The surface this binder covers, on a DUF2147 domain-containing protein from Stappiaceae, is a stretch of beta strands flanked by loops. Valines and phenylalanines make much of it greasy, while charged side chains line its edges. The binder is a 67-residue miniprotein that meets it with two helices.

Target sequence: MVPFSFFGSAFPACRLYSRAGLFALLLAGAGGEALAAPDINGKWQTPAGAVIQIDKCGKVPCGKIVRFPAPKGYSMENTPDINNKDASKRKRKVLGLTVLWRLAPEKDGWKGRVYDPRRGFSANATVRRKNASALEVQGCVRVVFNVCEKETWRRVD

Starting binder: NMSLAELLEMEAILDFAMEKVEKKMKKSGGGSDSAILKAMYNELIELKKAVIKLIKKAEKKAADSND

Here is the predicted structure of the unmutated complex.
Amino acid sequence: MVPFSFFGSAFPACRLYSRAGLFALLLAGAGGEALAAPDINGKWQTPAGAVIQIDKCGKVPCGKIVRFPAPKGYSMENTPDINNKDASKRKRKVLGLTVLWRLAPEKDGWKGRVYDPRRGFSANATVRRKNASALEVQGCVRVVFNVCEKETWRRVD
Amino acid sequence: NMSLAELLEMEAILDFAMEKVEKKMKKSGGGSDSAILKAMYNELIELKKAVIKLIKKAEKKAADSND
């Protein structure tokens, strides 16, 4: 019903997988130096009104829900992860839930996993810093082909 | 072998993908993009049918294990 939240344009740069399975290894070595990933720490509000705190979780960042509009009949403090497809996880609280994890640096961002408690499934995440006050967060699922949704998270701290 | 939780997650993912493809078909209004989008949608339908069969099998297996 309410989407991951998105902006209208349907198919961003997320690729539909049509791979001719060709590899071009000749471009393997432009640089040996690891690219510095942007700093994405902070508190960021999603279009749906959730606030995600991204902070160091060991050597890499992770994102946890620290605020969200509670659904009718619940408080923020007692809202369960009721839409999770694993019944054993449905009693856990949405507040404090890790929703961005396994982030690894990329050339201009971070790649990892994102969980959407409203839909009850996880997707492949790409996180990029747009500017000082905004992140671009893209979630993609792959079945036969990739299907992606992109949204902007706004700094609130 | 996928667990029941994994199969239910796949069903939800397929529903999300079908929703996004259907929305794109409404925006495209025809042409070659429409034919590609229709083929993608039909493939998702067939995958969902297969996943539903597997869900039913997994649910039956769980019920039988409790007996």
């Amino acid at each position: 019903m309410v989407p991951f939240s998105f902006f209208g344009s349907a198919f961003p740069a997320c690729r539909l997988y049509s791979r001719a399975g060709l590899f071009a290894l000749l471009l393997a070595g432009a640089g040996g130096e690891a690219l510095a990933a942007p700093d994405i720490n902070g508190k960021w509000q999603t279009p749906a009104g959730a606030v995600i705190q991204i902070d160091k979780c060991g050597k890499v960042p992770c994102g946890k829900i620290v605020r969200f509009p509670a659904p009718k009949g619940y408080s923020m403090e007692n809202t369960p992860d009721i839409n999770n497809k694993d019944a054993s996880k449905r009693k856990r609280k949405v507040l404090g839930l890790t929703v961005l994890w396994r982030l690894a640096p990329e050339k201009d961002g971070w790649k990892g996993r994102v969980y959407d408690p409203r839909r009850g499934f996880s997707a492949n995440a790409t996180v990029r810093r747009k500017n000082a006050s905004a992140l671009e967060v893209q979630g993609c699922v792959r079945v036969v082909f990739n299907v992606c949704e992109k949204e902007t998270w706004r700094r609130v701290d | 072998n996928m667990s029941l939780a994994e199969l239910l997650e796949m069903e939800a993912i397929l529903d999300f993908a079908m929703e996004k493809v259907e929305k794109k078909m409404k925006k495209s209004g025809g042409g070659s993009d429409s034919a590609i989008l229709k083929a993608m949608y039909n493939e998702l339908i067939e995958l969902k049918k297969a996943v539903i069969k597997l869900i039913k099998k997994a649910e039956k297996k769980a019920a039988d294990s409790n007996d």

All structures and outcomes here are computed rather than measured. Each trial makes one or more changes to the incumbent, the best design so far, and they carry forward only if the variant takes its place.

## Trial 1: A12E and K27Y

In the binder's first helix, A12 only grazes target K85, R119 and F121, and K27 has no lasting contact. The binder bearing A12E and K27Y underperforms the incumbent in the prediction. E12 lies against target K85 and F121 and forms a salt bridge with the lysine, binder E19 gains another with target R119, and Y27 stays clear. These favorable-looking contacts don't explain the loss.

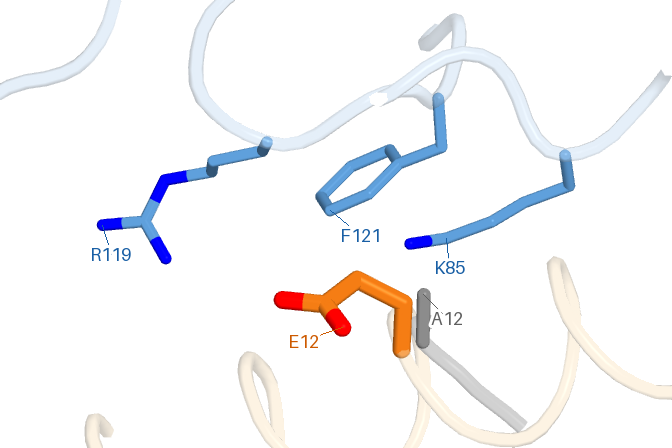
A12E, with the old side chain in gray, the new one in orange, and target K85, R119 and F121 in blue. Here and below, any dashes link polar atoms that lie close in one sampled model; some don't hold up in repeat predictions, and the text doesn't count them.

## Trial 2: F16W and E43I

Binder F16 rests on target R119, F121, V141 and V147, while E43, in the second helix, touches target V144. If I had to sum up the prediction for F16W and E43I in a word, it'd be better. Both carry forward.

W16 keeps the old contacts and reaches target C148 and E149, and I43 settles against target F145. A broader ring and a nonpolar partner for a greasy loop both make sense, though either could be responsible.

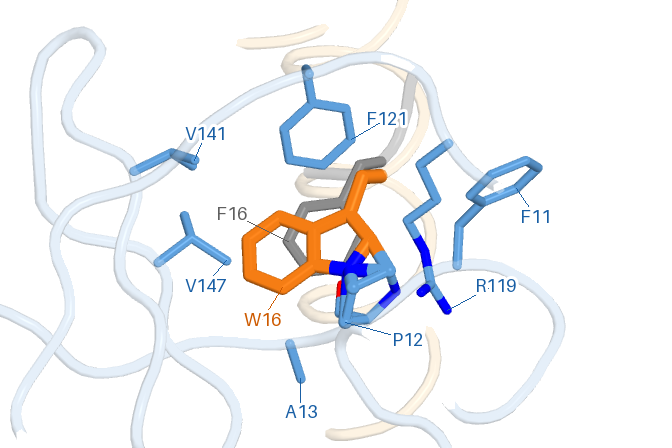
F16W among target residues including R119, F121, V141 and V147.

## Trial 3: A17W

Binder A17 puts its methyl group against target V147. The predicted effect of A17W on binding, judged against the incumbent, is a large reduction. The variant cannot be placed reliably on the target. The helix probably runs too close to the surface here to accommodate a tryptophan.

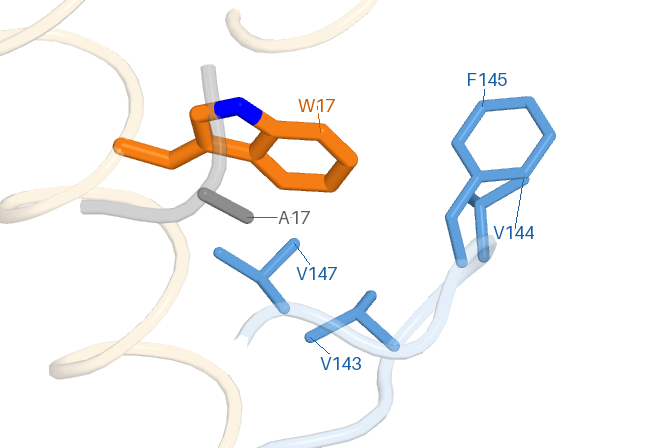
A17W beside target V143, V144, F145 and V147.

## Trial 4: W16M

Binder W16 spans target R119, F121, V141, V147, C148 and E149. Think of W16M as a major downgrade to predicted binding. No convincing arrangement of the complex emerges. Methionine is hydrophobic but slender and flexible, which suggests that this patch needs the broad, rigid face of a ring.

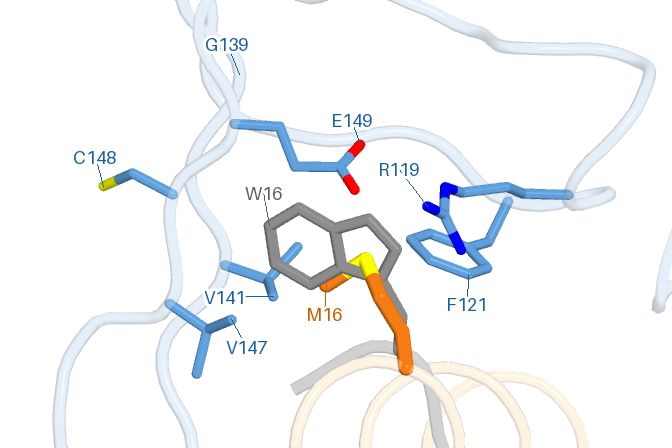
W16M with target residues including R119, F121, V141 and E149.

## Trial 5: E9T, W16Y and K27L

Binder E9 lies against target K85 and F121 and hydrogen-bonds to the backbone of target S122. W16 covers the central strands, and K27 sits outside the interface. Against the incumbent, the combination of E9T, W16Y and K27L likely loses on modelled binding.

T9 gives up the S122 bond. Y16 hydrogen-bonds to target E149 but loses V147 and C148, and L27 remains unengaged. Binder L8 and I43 also lose their contacts. The cost could come from position 9, position 16 or both.

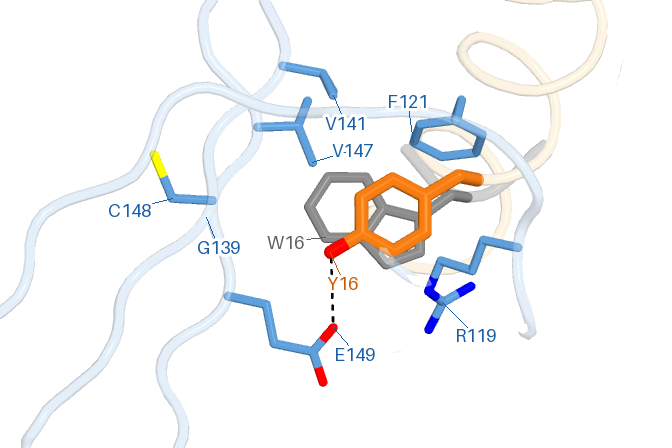
W16Y with target residues including R119, F121, V147 and E149.

## Trial 6: L8W and E9Y

Binder L8 and E9 both lean on target K85, and E9 also reaches F121 and S122. With L8W and E9Y, the prediction is a far poorer binder than the incumbent. Y9 preserves the glutamate's contacts, backbone bond included, but W8 finds no stable partner. The binder shifts, and its A5 leaves target D86. Two bulky neighbors may be more than this end of the helix can fit.

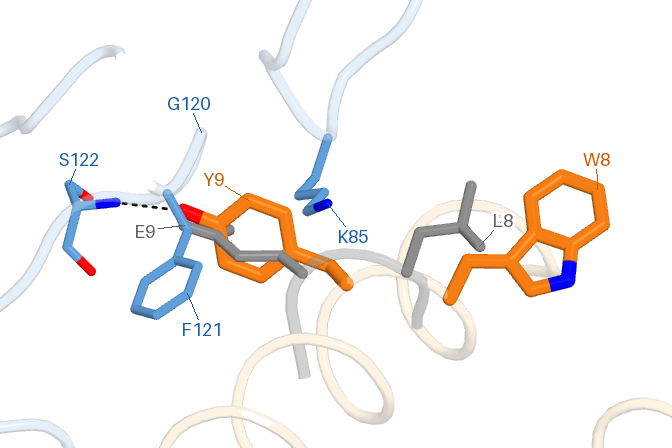
E9Y and L8W near target K85, G120, F121 and S122.

## Trial 7: E19V

Binder E19 makes no consistent contact with the target. The binder bearing E19V is predicted to underperform the incumbent. V19 makes none either, yet the binder shifts: its L8 leaves target K85, and its A12 meets K85 and F121. The contacts offer no clear cause, though valine's poor fit to helices or the lost negative charge might matter.

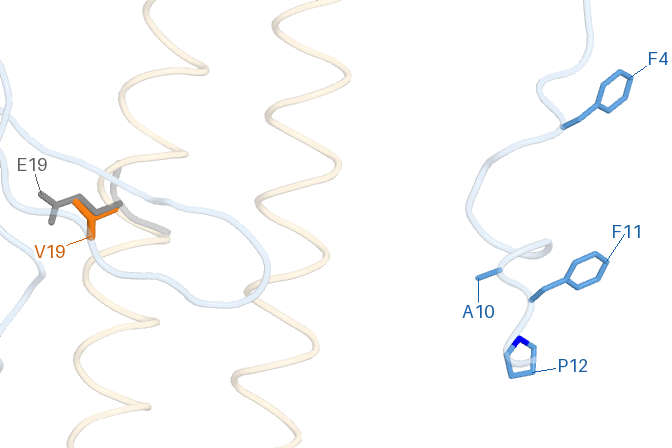
E19V with target F4, A10, F11 and P12.

## Trial 8: E9I and K23R

Binder E9 engages target K85, F121 and S122, while K23 has no regular partner. In a word, the prediction for E9I with K23R is worse. I9 retains only K85, R23 picks up nothing, and the binder moves, detaching its A5 and L8. Isoleucine's side chain cannot hydrogen-bond, so losing the link to S122 plausibly loosens this end.

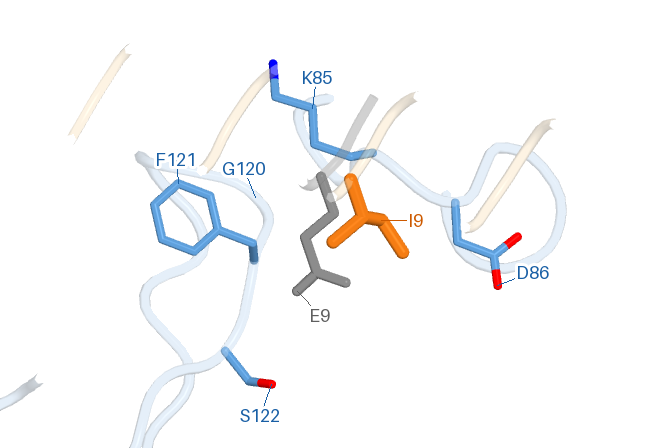
E9I near target K85, D86, G120, F121 and S122.

## Trial 9: W16F and K23R

Binder W16 stretches from target R119 and F121 across to C148 and E149, and K23 is free. The computed effect of W16F and K23R on binding is about neutral, so the incumbent stays.

F16 keeps all of tryptophan's partners except C148, R23 remains unattached, and binder I43 slips off target F145. Phenylalanine seems able to do most of the job, a reason not to credit tryptophan alone for trial 2.

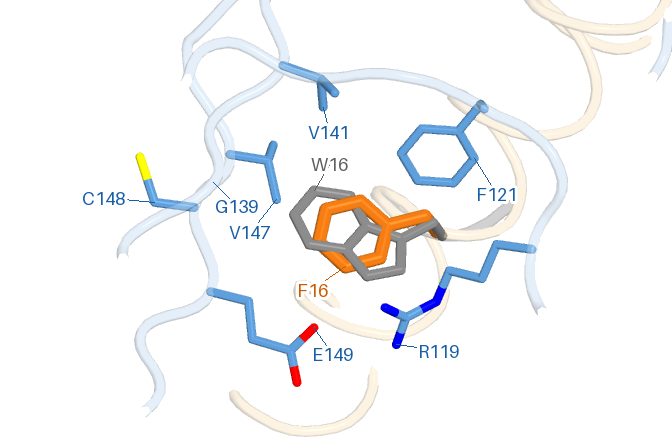
W16F with target residues including F121, V141, C148 and E149.

## Trial 10: A5D and W16D

Binder A5 touches target D86, and W16 lies over the greasy middle of the site. Think of A5D with W16D as a steep downgrade to expected binding. There is no dependable model of the complex, but chemistry suggests two problems: one aspartate would face the like-charged D86, and the other replaces a large ring with a small charged group that is costly to bury.

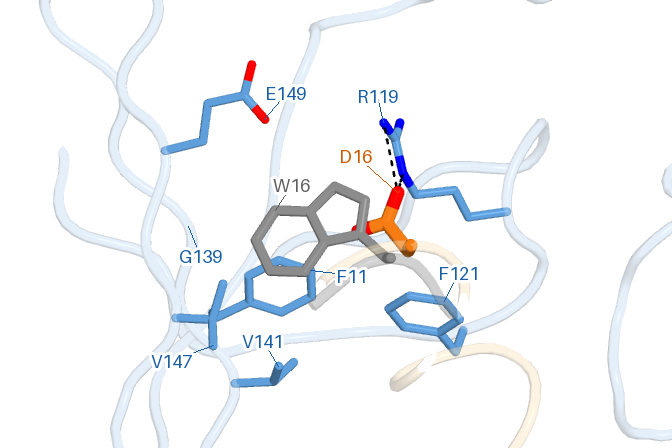
W16D with target residues including R119, F121, V141 and V147.

## Trial 11: A5L and E9T

Binder A5 sits on target D86, a helical turn from E9 and its bond to target S122. Against the incumbent, A5L with E9T is predicted to lose on binding. L5 touches both K85 and D86 on the target, but T9 merely brushes K85 and F121, and binder L8 disengages. As in trial 5, threonine appears too short to reach S122.

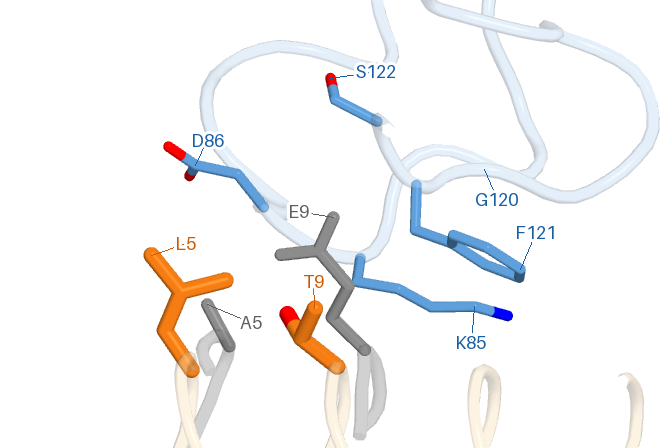
E9T and A5L near target K85, D86, F121 and S122.

## Trial 12: E9L and W16I

Binder E9 holds the backbone of target S122, while W16 covers target F121 and the nearby valines. E9L and W16I together are expected to make a far poorer binder than the incumbent. Where the variant would sit is uncertain. It lacks both a hydrogen-bonding group and the aromatic ring, and trial 4 suggests that losing the ring could be enough.

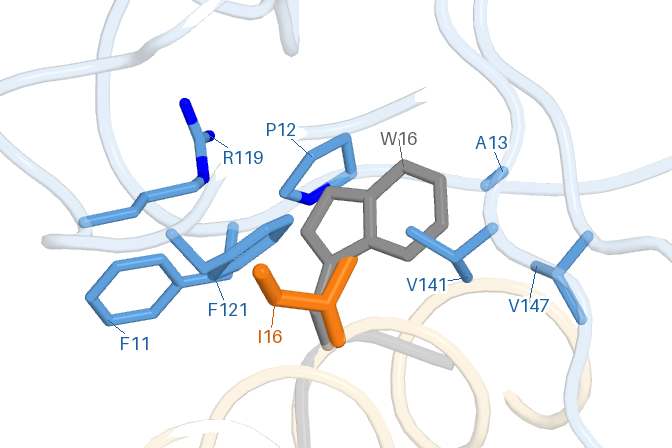
W16I, with the variant laid onto the earlier design's pose, near target R119, F121, V141 and V147.

## Trial 13: L8F, I13V and K24M

On the binder, L8 contacts target K85, I13 rests on target F121 and V141, and K24 has no fixed partner. The binder bearing L8F, I13V and K24M falls short of the incumbent in predicted binding. F8 only skims K85, V13 keeps the same partners with a smaller side chain, and M24 adds no contact. Looser packing at 8 or 13 is a possible cause.

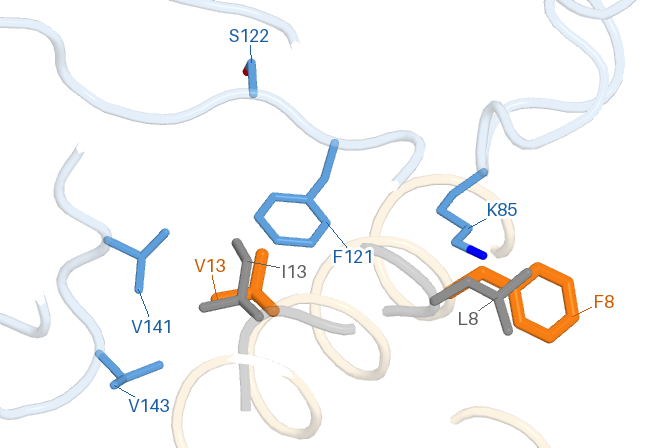
I13V and L8F with target K85, F121, S122, V141 and V143.

## Trial 14: L8D and E19V

Binder L8 lies along target K85, while E19 has no lasting contact. My summary of the prediction for L8D with E19V is much worse. The binder finds no well-defined position. Aspartate beside lysine sounds attractive, but leucine may be packing on the lysine's hydrocarbon stem, which aspartate would do poorly. E19V loses even by itself, so it may share the blame.

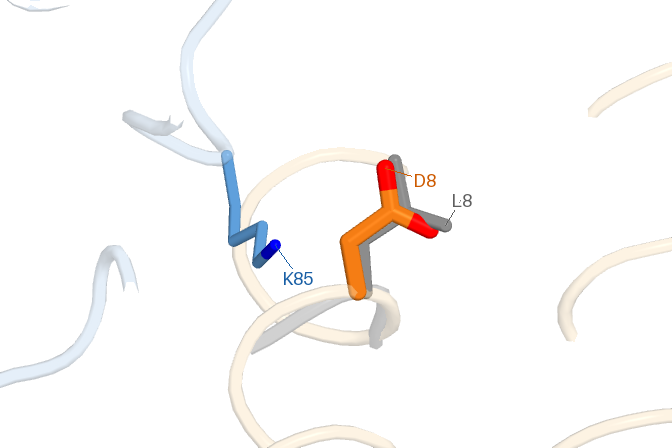
L8D beside target K85, with the variant laid onto the earlier design's pose.

## Trial 15: I13R

Binder I13 makes hydrophobic contact with target F121 and V141. The predicted effect of I13R on binding is an improvement, and this variant becomes the incumbent.

R13 keeps both contacts and hydrogen-bonds to the backbone and side chain of target S122. Binder E9 gains a bond to that serine's side chain too, while binder A12 meets target F121 and binder L47 meets target V143. Arginine's stem seems to supply the packing while its tip adds polar bonds, apparently outweighing the like charge of target R113 nearby.

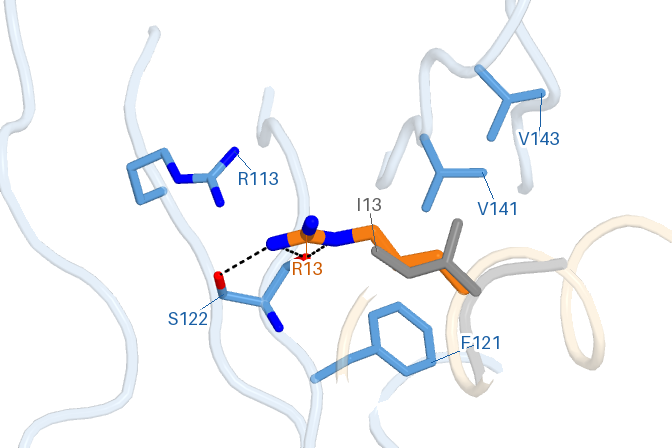
I13R with target R113, F121, S122, V141 and V143.

## Trial 16: L8W, R13M and W16D

Binder L8 touches target K85, R13 bonds to target S122, and W16 covers the central patch, now brushing against target F7 as well. Think of L8W, R13M and W16D as a severe downgrade to modelled binding. No trustworthy placement results. Methionine cannot reproduce arginine's hydrogen bonds, and the other two changes have each appeared in heavy losses, so any of them may contribute.

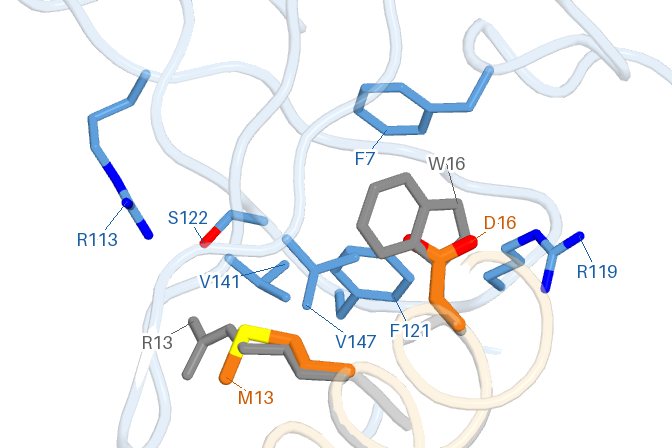
W16D and R13M, with the variant laid onto the earlier design's pose, near target R113, R119, F121 and S122.

## Trial 17: A12I and I43F

Binder A12 nestles against target F121, and I43 against target F145. Against the incumbent, A12I with I43F likely loses by a wide margin on computed binding. The complex is too uncertain to read contacts from. Both changes add bulk where the proteins already touch, so crowding at either is a reasonable guess.

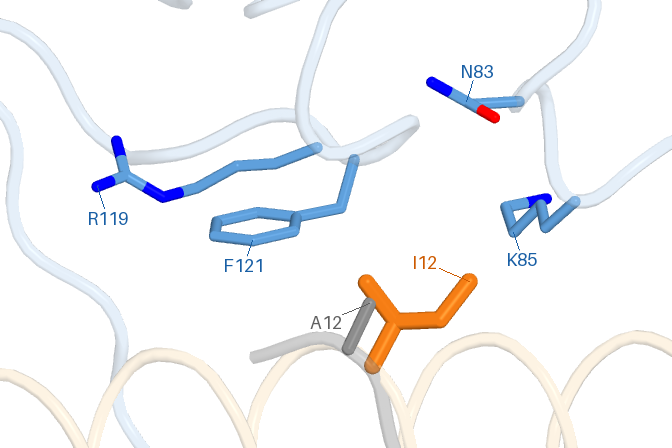
A12I near target N83, K85, R119 and F121.

## Trial 18: K20V, K23R and M40Q

Binder K20 rests on target V147 and E149, close to the positive charge of target R119. K23 now touches target S9, and M40 lies on target F145. With K20V, K23R and M40Q, the prediction is a better binder than the incumbent, and all three carry forward.

V20 keeps the packing without the like charge, R23 forms a salt bridge with E149, and Q40 still meets F145. K23R makes no such bridge in trials 8 and 9, so its value may depend on its neighbors, perhaps on removing K20. No single change can claim the gain.

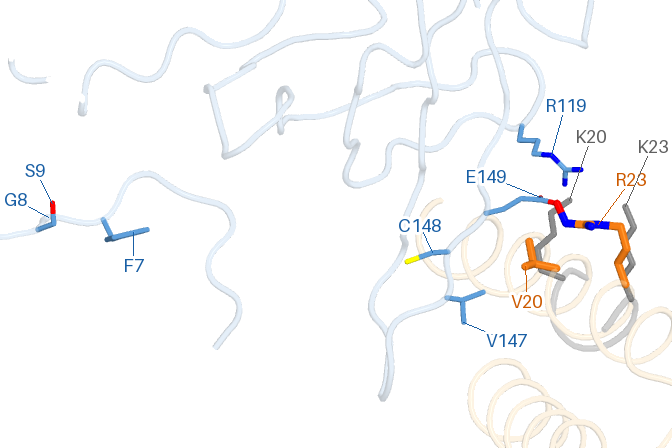
K20V and K23R with target residues including S9, R119, V147 and E149.

## Trial 19: M10R, K27E and I36K

Binder M10 just grazes target V143, and binder K27 and I36 have no persistent contacts. The binder bearing M10R, K27E and I36K is predicted to perform like the incumbent, which stays. None of the new side chains engages the target, which probably explains why these charges are tolerated.

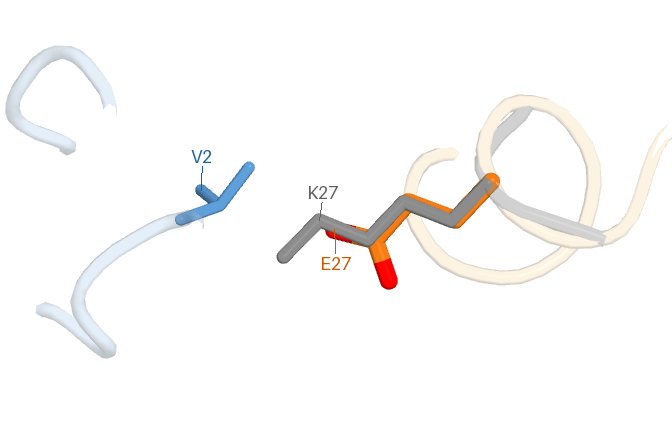
K27E with target V2, the old binder laid onto the new pose.

## What this target wants

The best design comes from trial 18 and carries I13R, F16W, K20V, K23R, M40Q and E43I. Its predicted binding is far better than the starting design's, and its interface is modelled with confidence.

Final binder: NMSLAELLEMEARLDWAMEVVERKMKKSGGGSDSAILKAQYNILIELKKAVIKLIKKAEKKAADSND

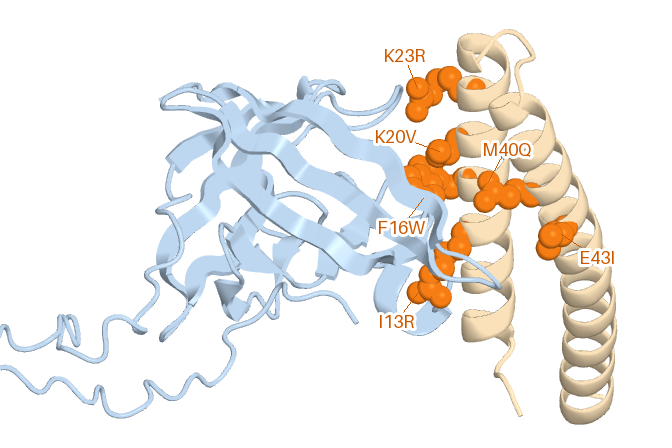
The whole final complex, with the target in pale blue, the binder in pale orange, and side chains that differ from the start as orange spheres.

The predictions favor an interface carried by the binder's first helix, with an aromatic ring at 16 over target R119, F121, V141 and V147. Tryptophan suits it, and phenylalanine appears close. They also favor glutamate at 9 and arginine at 13, which both lie against target F121 and hydrogen-bond to S122. Of the changes kept, only I13R shows its benefit alone.

Around that core, the favored binder has leucine at 8 against target K85, small residues at 12 and 17, and valine at 20 together with an arginine at 23 that reaches target E149. It keeps E19, which ends up in a salt bridge with target R119. Its second helix covers the target's V143 to F145 loop with Q40, I43, L44 and L47, while binder positions 10, 27 and 36 accept charged residues.

The clearest things to avoid, on these predictions, are losing the ring at 16, tryptophan at 17 and valine at 19. Replacing L8 or E9 and enlarging A12 also look unfavorable, although that evidence comes only from combined changes.